Client: The target is a histidine phosphatase family protein from Tissierellia bacterium.

Target sequence: MKVSFLRHAQTQANRDGILQGRTDTPISDIGVEQANEAAKKWKDISVDCVYCSPLLRARQTAEIVLKGRDVPVIFDDRLSERYFGEFQMRSVEDLLAAGFEWERSYSEYDYSLFGIESLGSVRDRVNSFLEDLKKEPFNHVLIISHGAVAMLFRLYFLGGKLLWDEQKIDNCHWVEYWLER

Starting binder sequence: QEFEEYLKYKISEVRLELDDGEVIELEATDEDLIDDILEVVKSSDSPVYLSIKFEDSDKWVRFLFPPNATKEKLEKYIELAAHLLQRSNRRTFT

Predicted structure:
């Protein structure tokens, strides 16, 4: 099964370097343009089903990218962004000033002391989703989700260490994987 | 003839979330459930969030459901939801 992972379109918080987590923020005007450009590239790509994060920015991205297409869009809570606890709607600089590093955030360190969802929790729900997806007869699925979830998809398919600065995916960009049944 | 395959799966609850955040709940005892869903969808100019739950599962399947969708499309989404939950509940012993 081909699995395409698309990171939602830009929000104002992305532009401002603000951590969103589970906060339900809309896409920006730039995000709308990004999603329209992605829609042009996706209009002729065969997709059997779309799985989308329930967060507004992902829902809005799906609406634009798939406008006028007869393909089911299914929401799955396991595709929601990492919960960032006390740092939601705060700057990335505040997170770094508190002693967090993106490499440690994606290695093996648990930031639960600030109410941040553990990396293990994100990994477990991503793995649960992909193990369920294996059972489906789809040939190609599109996943619309978030930055941290993208990293755990990469870990599932490619293994190795999580390195945020080297492996992050840009808004409205996608990567392709092969999910073996 | 595959006549309304979704009827072999028993819907327990349906939820519709409108673009203004209003949540409408419909129950499995509704004899006109399909038509009632379609009437709610026709009242909206925007896509609605359609959530379906079946008697045999604690899980919801949630769709982005387009405005002015046909009865046939809704029936296909119900069928897909039922198949997804049936496959999710199967254990493959390997």
């Amino acid at each position: 099964m081909k699995v395409s992972f698309l990171r939602h379109a830009q929000t104002q918080a992305n532009r401002d370097g603000i951590l969103q987590g589970r906060t339900d923020t809309p896409i920006s005007d730039i995000g709308v343009e990004q999603a329209n450009e992605a829609a042009k590239k996706w209009k002729d790509i065969s997709v059997d089903c779309v799985y989308c994060s329930p967060l507004l920015r992902a829902r809005q991205t799906a609406e634009i990218v798939l406008k006028g297409r007869d393909v089911p869009v299914i929401f799955d809570d396991r595709l929601s962004e990492r919960y960032f606890g006390e740092f939601q709607m705060r700057s990335v600089e505040d997170l770094l000033a508190a002693g967090f590093e993106w490499e440690r955030s994606y290695s093996e360190y648990d930031y639960s002391l600030f109410g941040i969802e553990s990396l293990g929790s994100v990994r477990d729900r991503v793995n649960s989703f992909l193990e369920d997806l294996k059972k489906e007869p789809f040939n190609h699925v599109l996943i619309i989700s978030h930055g941290a979830v993208a990293m755990l998809f990469r870990l599932y398919f490619l293994g190795g260490k999580l390195l945020w600065d080297e492996q992050k995916i840009d808004n409205c960009h996608w990567v392709e994987y092969w999910l073996e049944r | 003839q595959e006549f309304e395959e979704y009827l072999k799966y028993k819907i327990s609850e349906v939820r519709l979330e409108l673009d203004d955040g209003e949540v409408i709940e419909l129950e499995a005892t509704d004899e006109d459930l399909i038509d009632d869903i379609l009437e709610v969808v026709k009242s909206s100019d925007s896509p609605v969030y359609l959530s379906i739950k079946f008697e045999d599962s604690d899980k919801w399947v949630r769709f982005l459901f387009p405005p002015n969708a046909t009865k046939e499309k809704l029936e296909k989404y119900i069928e897909l939801a039922a198949h997804l939950l049936q496959r999710s509940n199967r254990r493959t012993f390997t």

Consultant: Every structure and binding outcome here is a computer prediction, not a measurement.

Client: Is the binder worse after P47A than at the start?

Consultant: No, it is predicted to bind better. This loop proline only grazes target Glu63, whereas alanine makes a backbone hydrogen bond to target Arg59. Removing the ring may free the loop to reach it. This mutant becomes the parent.

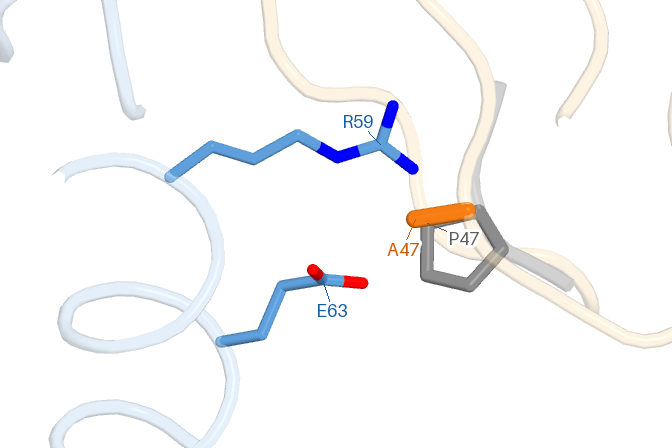
P47A near target Arg59 and Glu63, with the old side chain gray, the new one orange and target residues blue. Throughout, dashed lines are the polar contacts of just the one model drawn; a bond that most other predictions lack is treated as absent in the text.

Client: Could you help me understand how V48P, F63M, K73G and R90M affect recognition?

Consultant: Predicted recognition suffers badly, with no reliable placement of the binder. In the parent, strand residue Phe63 rests on target Ile74, and helix residue Lys73 pairs with target Asp70. Proline in a strand and glycine in a helix could also unsettle the fold. The parent stays.

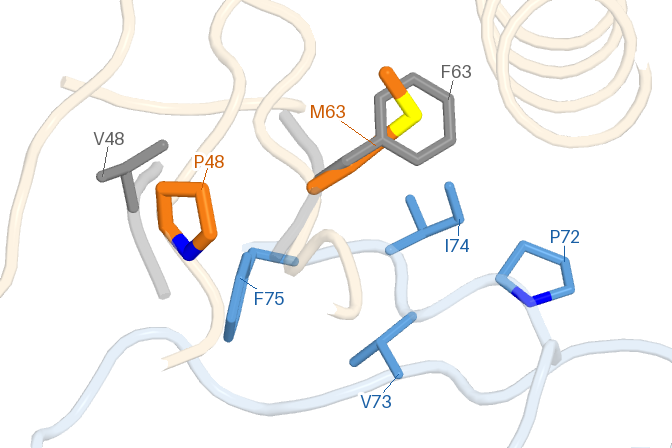
F63M and V48P with target Pro72, Val73, Ile74 and Phe75.

Client: How would binding shift with L64M, L84N and R87L?

Consultant: It would likely weaken sharply, and no dependable complex is predicted. The parent's strand residue Leu64 pairs backbones with target Val73, while its helix residues Leu84 and Arg87 meet target Glu136. Leucine cannot keep arginine's salt bridge, though no swap is isolated here.

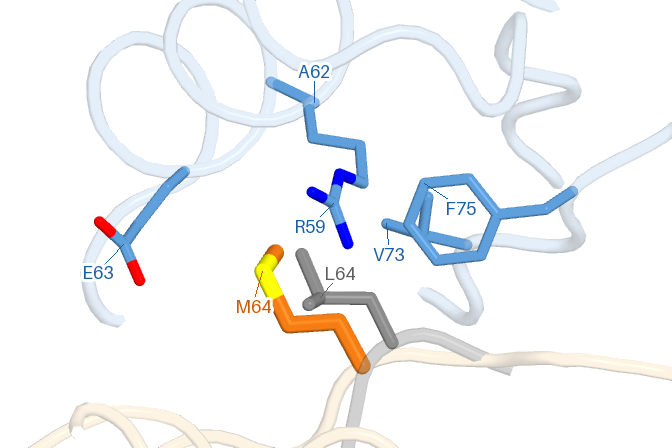
L64M among target Arg59, Glu63, Val73 and Phe75.

Client: How would P66Q change the interaction?

Consultant: It is expected to weaken it. The loop proline has no lasting contact, and glutamine only skims target Glu63. Binder Tyr77 gains a hydrogen bond to target Val71's backbone, but binder Ala47 loses its bond to target Arg59, perhaps a poor trade.

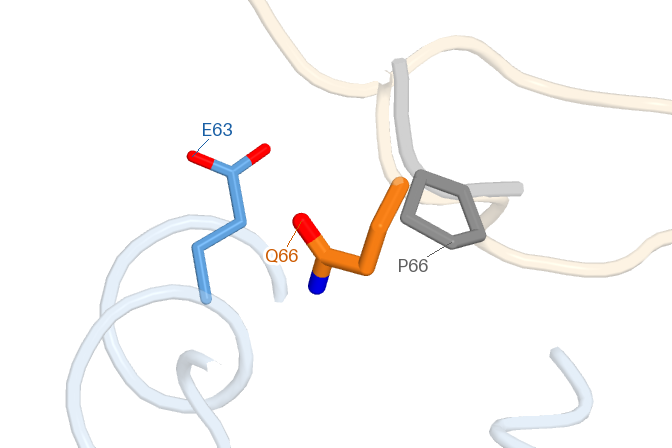
P66Q beside target Glu63.

Client: Tell me what F63L does to affinity.

Consultant: It greatly lowers predicted affinity, leaving the binder's placement uncertain. In the parent's arrangement, the smaller leucine may be unable to replace the ring that this strand lays against target Ile74.

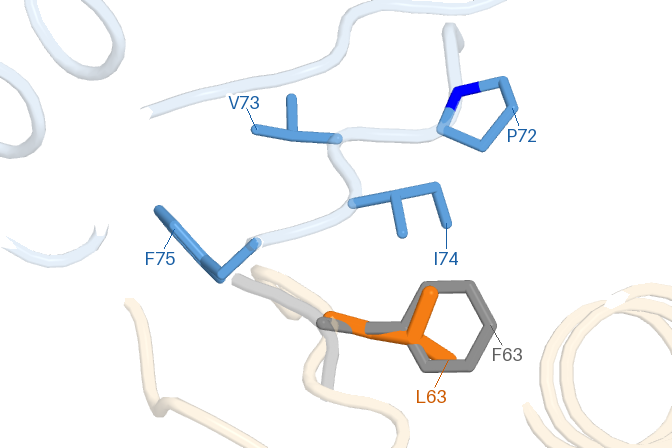
F63L with target Pro72, Val73, Ile74 and Phe75.

Client: Is binding better after V61A, F63M and K73E, or not?

Consultant: Not. It's predicted to be far worse, with no convincing bound arrangement. Both strand swaps shrink side chains near target Ile74, and the helix swap puts a negative charge where lysine paired with target Asp70. Either change could contribute.

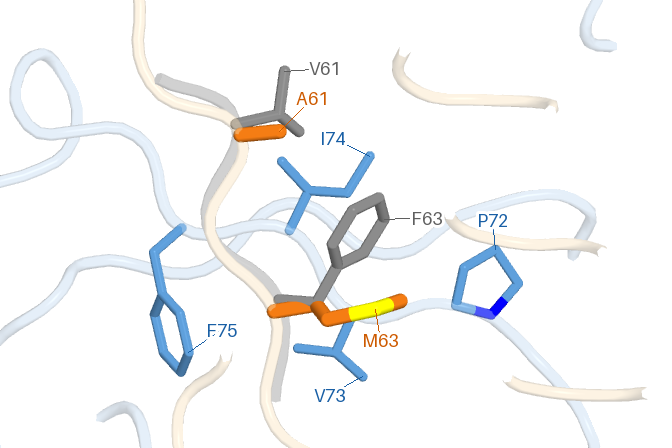
F63M and V61A overlaid on the parent's pose, with target Pro72 through Phe75.

Client: Is the binder worse than the parent after A47P, Y49Q and Y77S?

Consultant: Yes, modelled binding is much worse, and its geometry is unresolved. The loop proline returns and two rings disappear: strand residue Tyr49 lay against target Arg59 and Phe75, and helix residue Tyr77 against target Pro72. Smaller polar groups may cover those surfaces poorly.

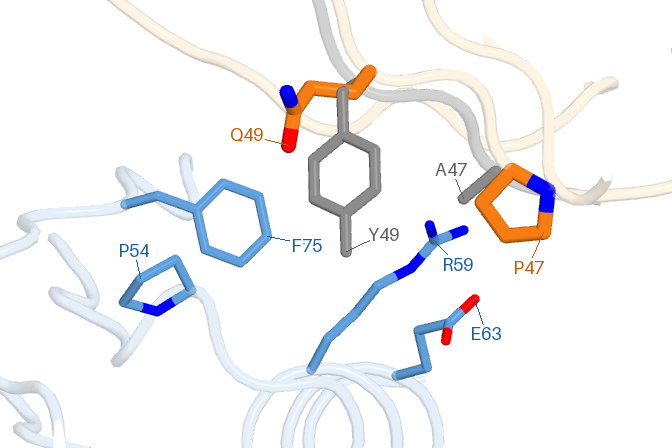
Y49Q and A47P overlaid on the parent's pose, with target Pro54, Arg59, Glu63 and Phe75.

Client: I wonder what A47E, Y49F, L80I and L84M do to recognition.

Consultant: It suffers heavily in the prediction, which finds no trustworthy complex. The loop glutamate might repel target Glu63, and the helix swaps reshape side chains that met target Pro72 and Glu136. Their effects can't be separated.

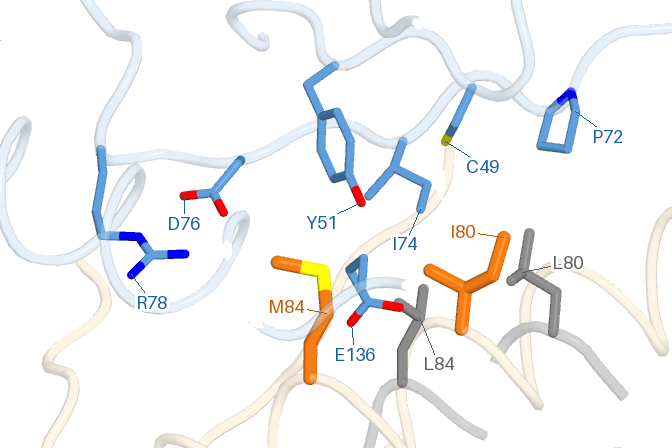
L80I and L84M with target Tyr51, Pro72, Ile74 and Glu136.

Client: How would binding shift if the binder took on Y49F, Y77H, R87K and R90L?

Consultant: It would likely weaken a great deal, with no clear predicted placement. The parent's helix sets Tyr77 on target Pro72, while its Arg87 bonds to target Glu136 and the backbone of target Lys135. Lysine keeps the charge but may not reach both, one of several possible causes.

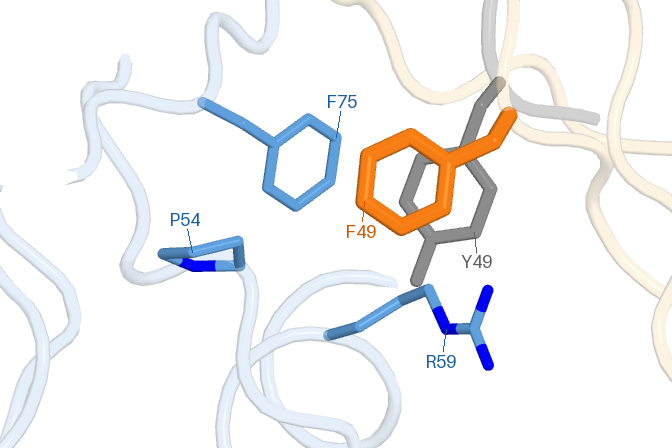
Y49F with target Pro54, Arg59 and Phe75.

Client: How would Y49F, S57E and H83K change the interaction?

Consultant: They would strengthen it, by the prediction. Binder Phe49 still lies against target Arg59 and Phe75, without tyrosine's hydrogen bond. Neither Glu57 in a binder loop nor Lys83 in its helix makes a lasting contact, and binder Asp19 loses a salt bridge to target Arg59. The contacts don't explain the gain, but this mutant becomes the parent.

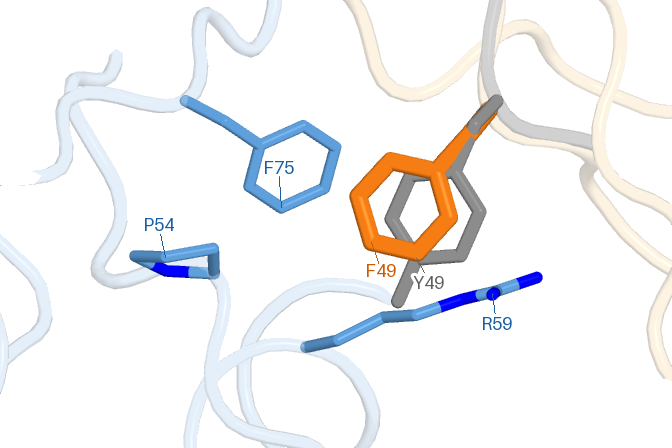
Y49F beside target Pro54, Arg59 and Phe75.

Client: Tell me what R87L alone does to affinity.

Consultant: It lowers computed affinity steeply, and no reliable complex remains. This helix arginine touches target Pro137 and forms a salt bridge with target Glu136, so the site probably needs a long, positive side chain.

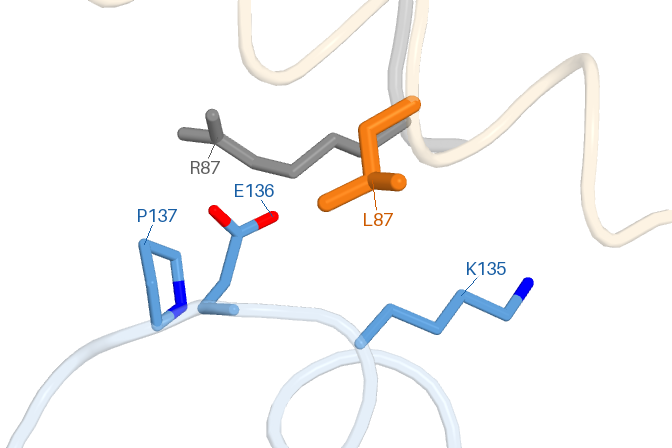
R87L overlaid on the parent's pose, with target Lys135, Glu136 and Pro137.

Client: Is binding better after R62A, or not?

Consultant: Not. It's far worse as modelled, with the placement in doubt. This strand arginine pairs backbones with target Phe75, leans on it, and forms a salt bridge with target Asp77. Alanine could keep the backbone bond, so the missing side chain probably matters.

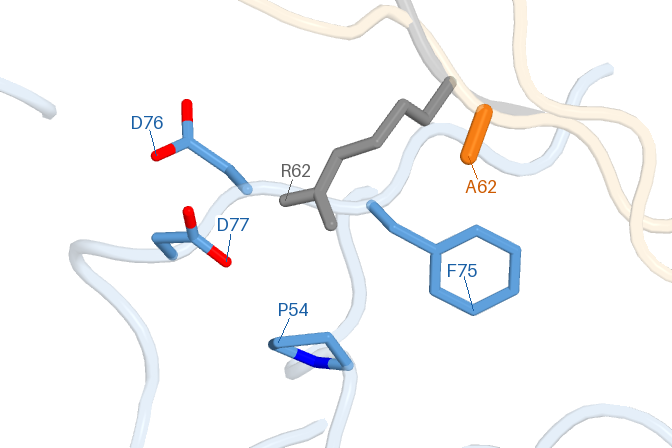
R62A with target Pro54, Phe75, Asp76 and Asp77.

Client: Is the binder worse than the parent after F63L, L64M, P66Q and L84N?

Consultant: No, it is predicted to bind far better, in a shifted position. Binder Met64 keeps the backbone bond to target Val73, and binder Gln66 now reaches target Lys67 and Arg69. The binder's Leu63 and Asn84 touch only lightly, but its Glu17, Phe65 and Asn68 gain contacts with target Arg59, Pro72 and Gly68, respectively. Each swap appeared in a losing mutant, so they may suit the new arrangement only in combination. This mutant is the new parent.

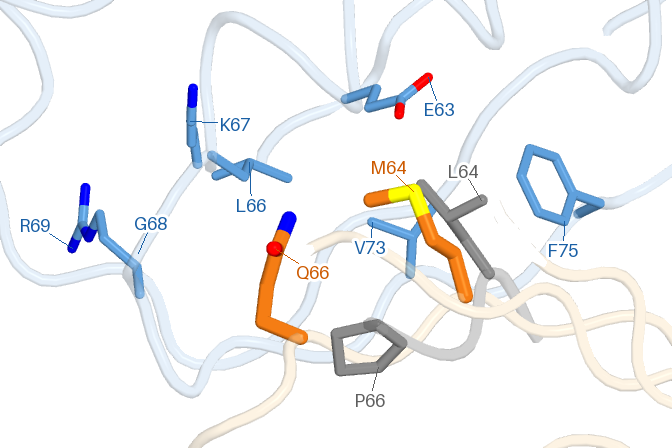
L64M and P66Q with target Glu63, Lys67, Arg69, Val73 and Phe75.

Client: Help me understand the effect of F49I, F65L, Y77T and K83R on recognition.

Consultant: Predicted recognition looks essentially the same. Binder Ile49 still covers target Arg59 and Phe75, binder Thr77 still meets target Pro72, and binder Arg83 keeps lysine's salt bridge to target Glu136. Strand residue Leu65 loses target Pro72, but binder Leu80 picks it up, perhaps compensating. The parent is kept.

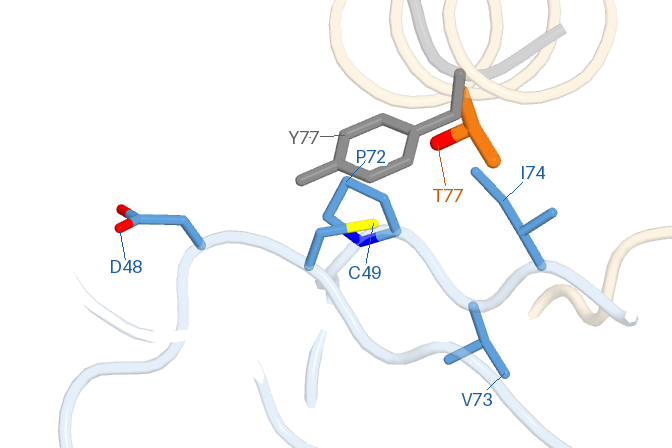
Y77T with target Asp48, Cys49 and Pro72.

Client: How would binding shift with E17D, R62I, A69N and L80A?

Consultant: It is expected to weaken greatly. On the binder's strands, the shorter Asp17 loses target Arg59 and Ile62 loses target Asp77. Its helix residue Ala80 hardly reaches target Ile74 and Phe138, where leucine nestled. New contacts from loop residue Asn69 to target Arg69 and Pro72 apparently can't compensate.

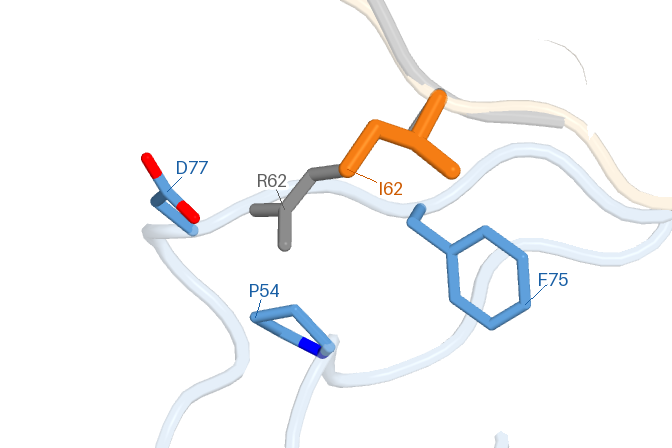
R62I with target Pro54, Phe75 and Asp77.

Client: How would M64Y change the interaction?

Consultant: It would weaken the modelled interaction severely. Tyrosine keeps the strand pairing and adds a hydrogen bond to target Ala62's backbone, but loses methionine's contact with target Glu63. Binder Phe65 and Gln66 also lose contacts, suggesting that the rigid ring displaces its neighbours.

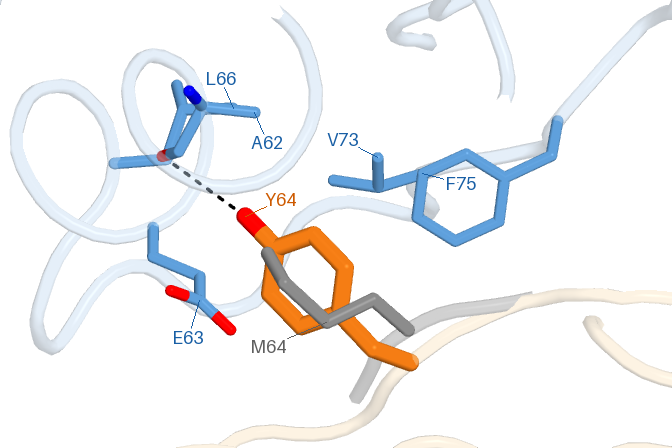
M64Y among target Ala62, Glu63, Leu66, Val73 and Phe75.

Client: Tell me what R62E does to affinity.

Consultant: It leaves predicted affinity about unchanged, and the parent stays. The salt bridge to target Asp77 goes, but the backbone bond and packing with target Phe75 remain. Given alanine's result in an earlier parent, length probably matters more here than charge.

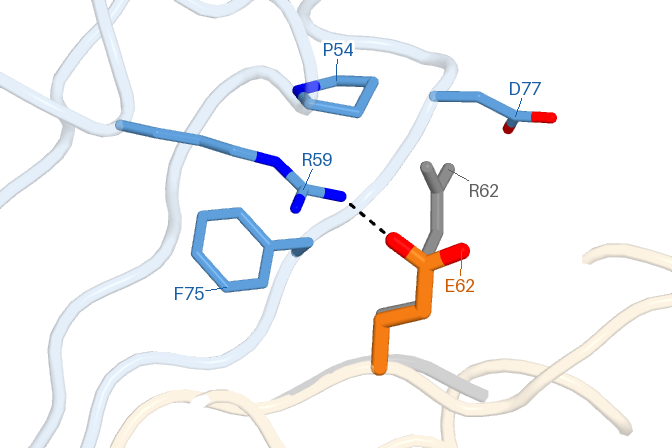
R62E with target Pro54, Arg59, Phe75 and Asp77.

Client: Is binding better after A69Y, or not?

Consultant: Not. It's predicted to be worse. This loop alanine only brushes target Asp70, while tyrosine rests on it and bonds to target Val71's backbone. However, binder Lys73 loses its bond to target Asp70's backbone and its contact with target Pro72, possibly through crowding.

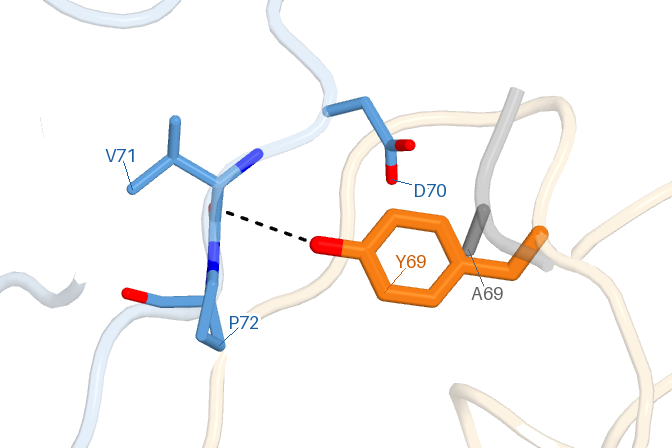
A69Y with target Asp70, Val71 and Pro72.

Client: Which design comes out best overall?

Consultant: The current parent, carrying P47A, Y49F, S57E, F63L, L64M, P66Q, H83K and L84N. It is predicted to bind far better than the start, with a confidently modelled interface.

Final sequence: QEFEEYLKYKISEVRLELDDGEVIELEATDEDLIDDILEVVKSSDSAVFLSIKFEDEDKWVRLMFQPNATKEKLEKYIELAAKNLQRSNRRTFT

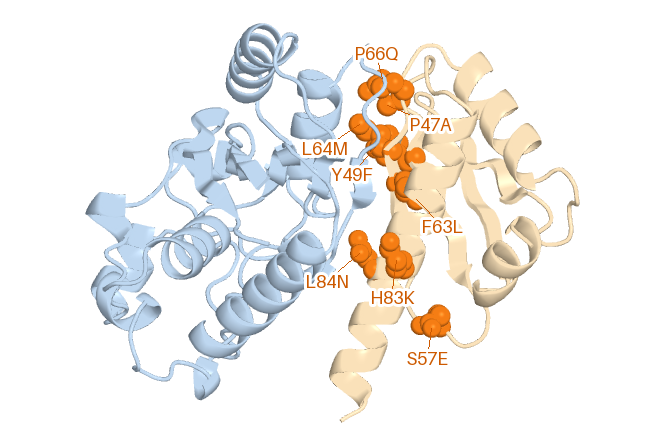
The final complex, with the target pale blue, the binder pale orange and side chains that differ from the start as orange spheres.

Client: What does this target want from a binder?

Consultant: The predictions favor a strand whose positions 62 and 64 pair backbones with target Phe75 and Val73. Position 62 suits a long side chain of either charge, and 64 a flexible hydrophobic one such as methionine. Nearby, they favor alanine at binder position 47, a hydrophobic group at 49, and Glu17 reaching target Arg59. In the shifted arrangement, binder Gln66 and Asn68 meet the target loop from Lys67 to Asp70.

Along the binder's helix, they favor Lys73 against target Asp70, packing from position 77 on target Pro72, Leu80 against target Ile74 and Phe138, and Arg87 paired with target Glu136. They argue against alanine at binder position 62, tyrosine at 64 or 69, and leucine at 87. Positions 63 and 66 depend on context, since swaps that lower predicted binding alone belong to the best combination.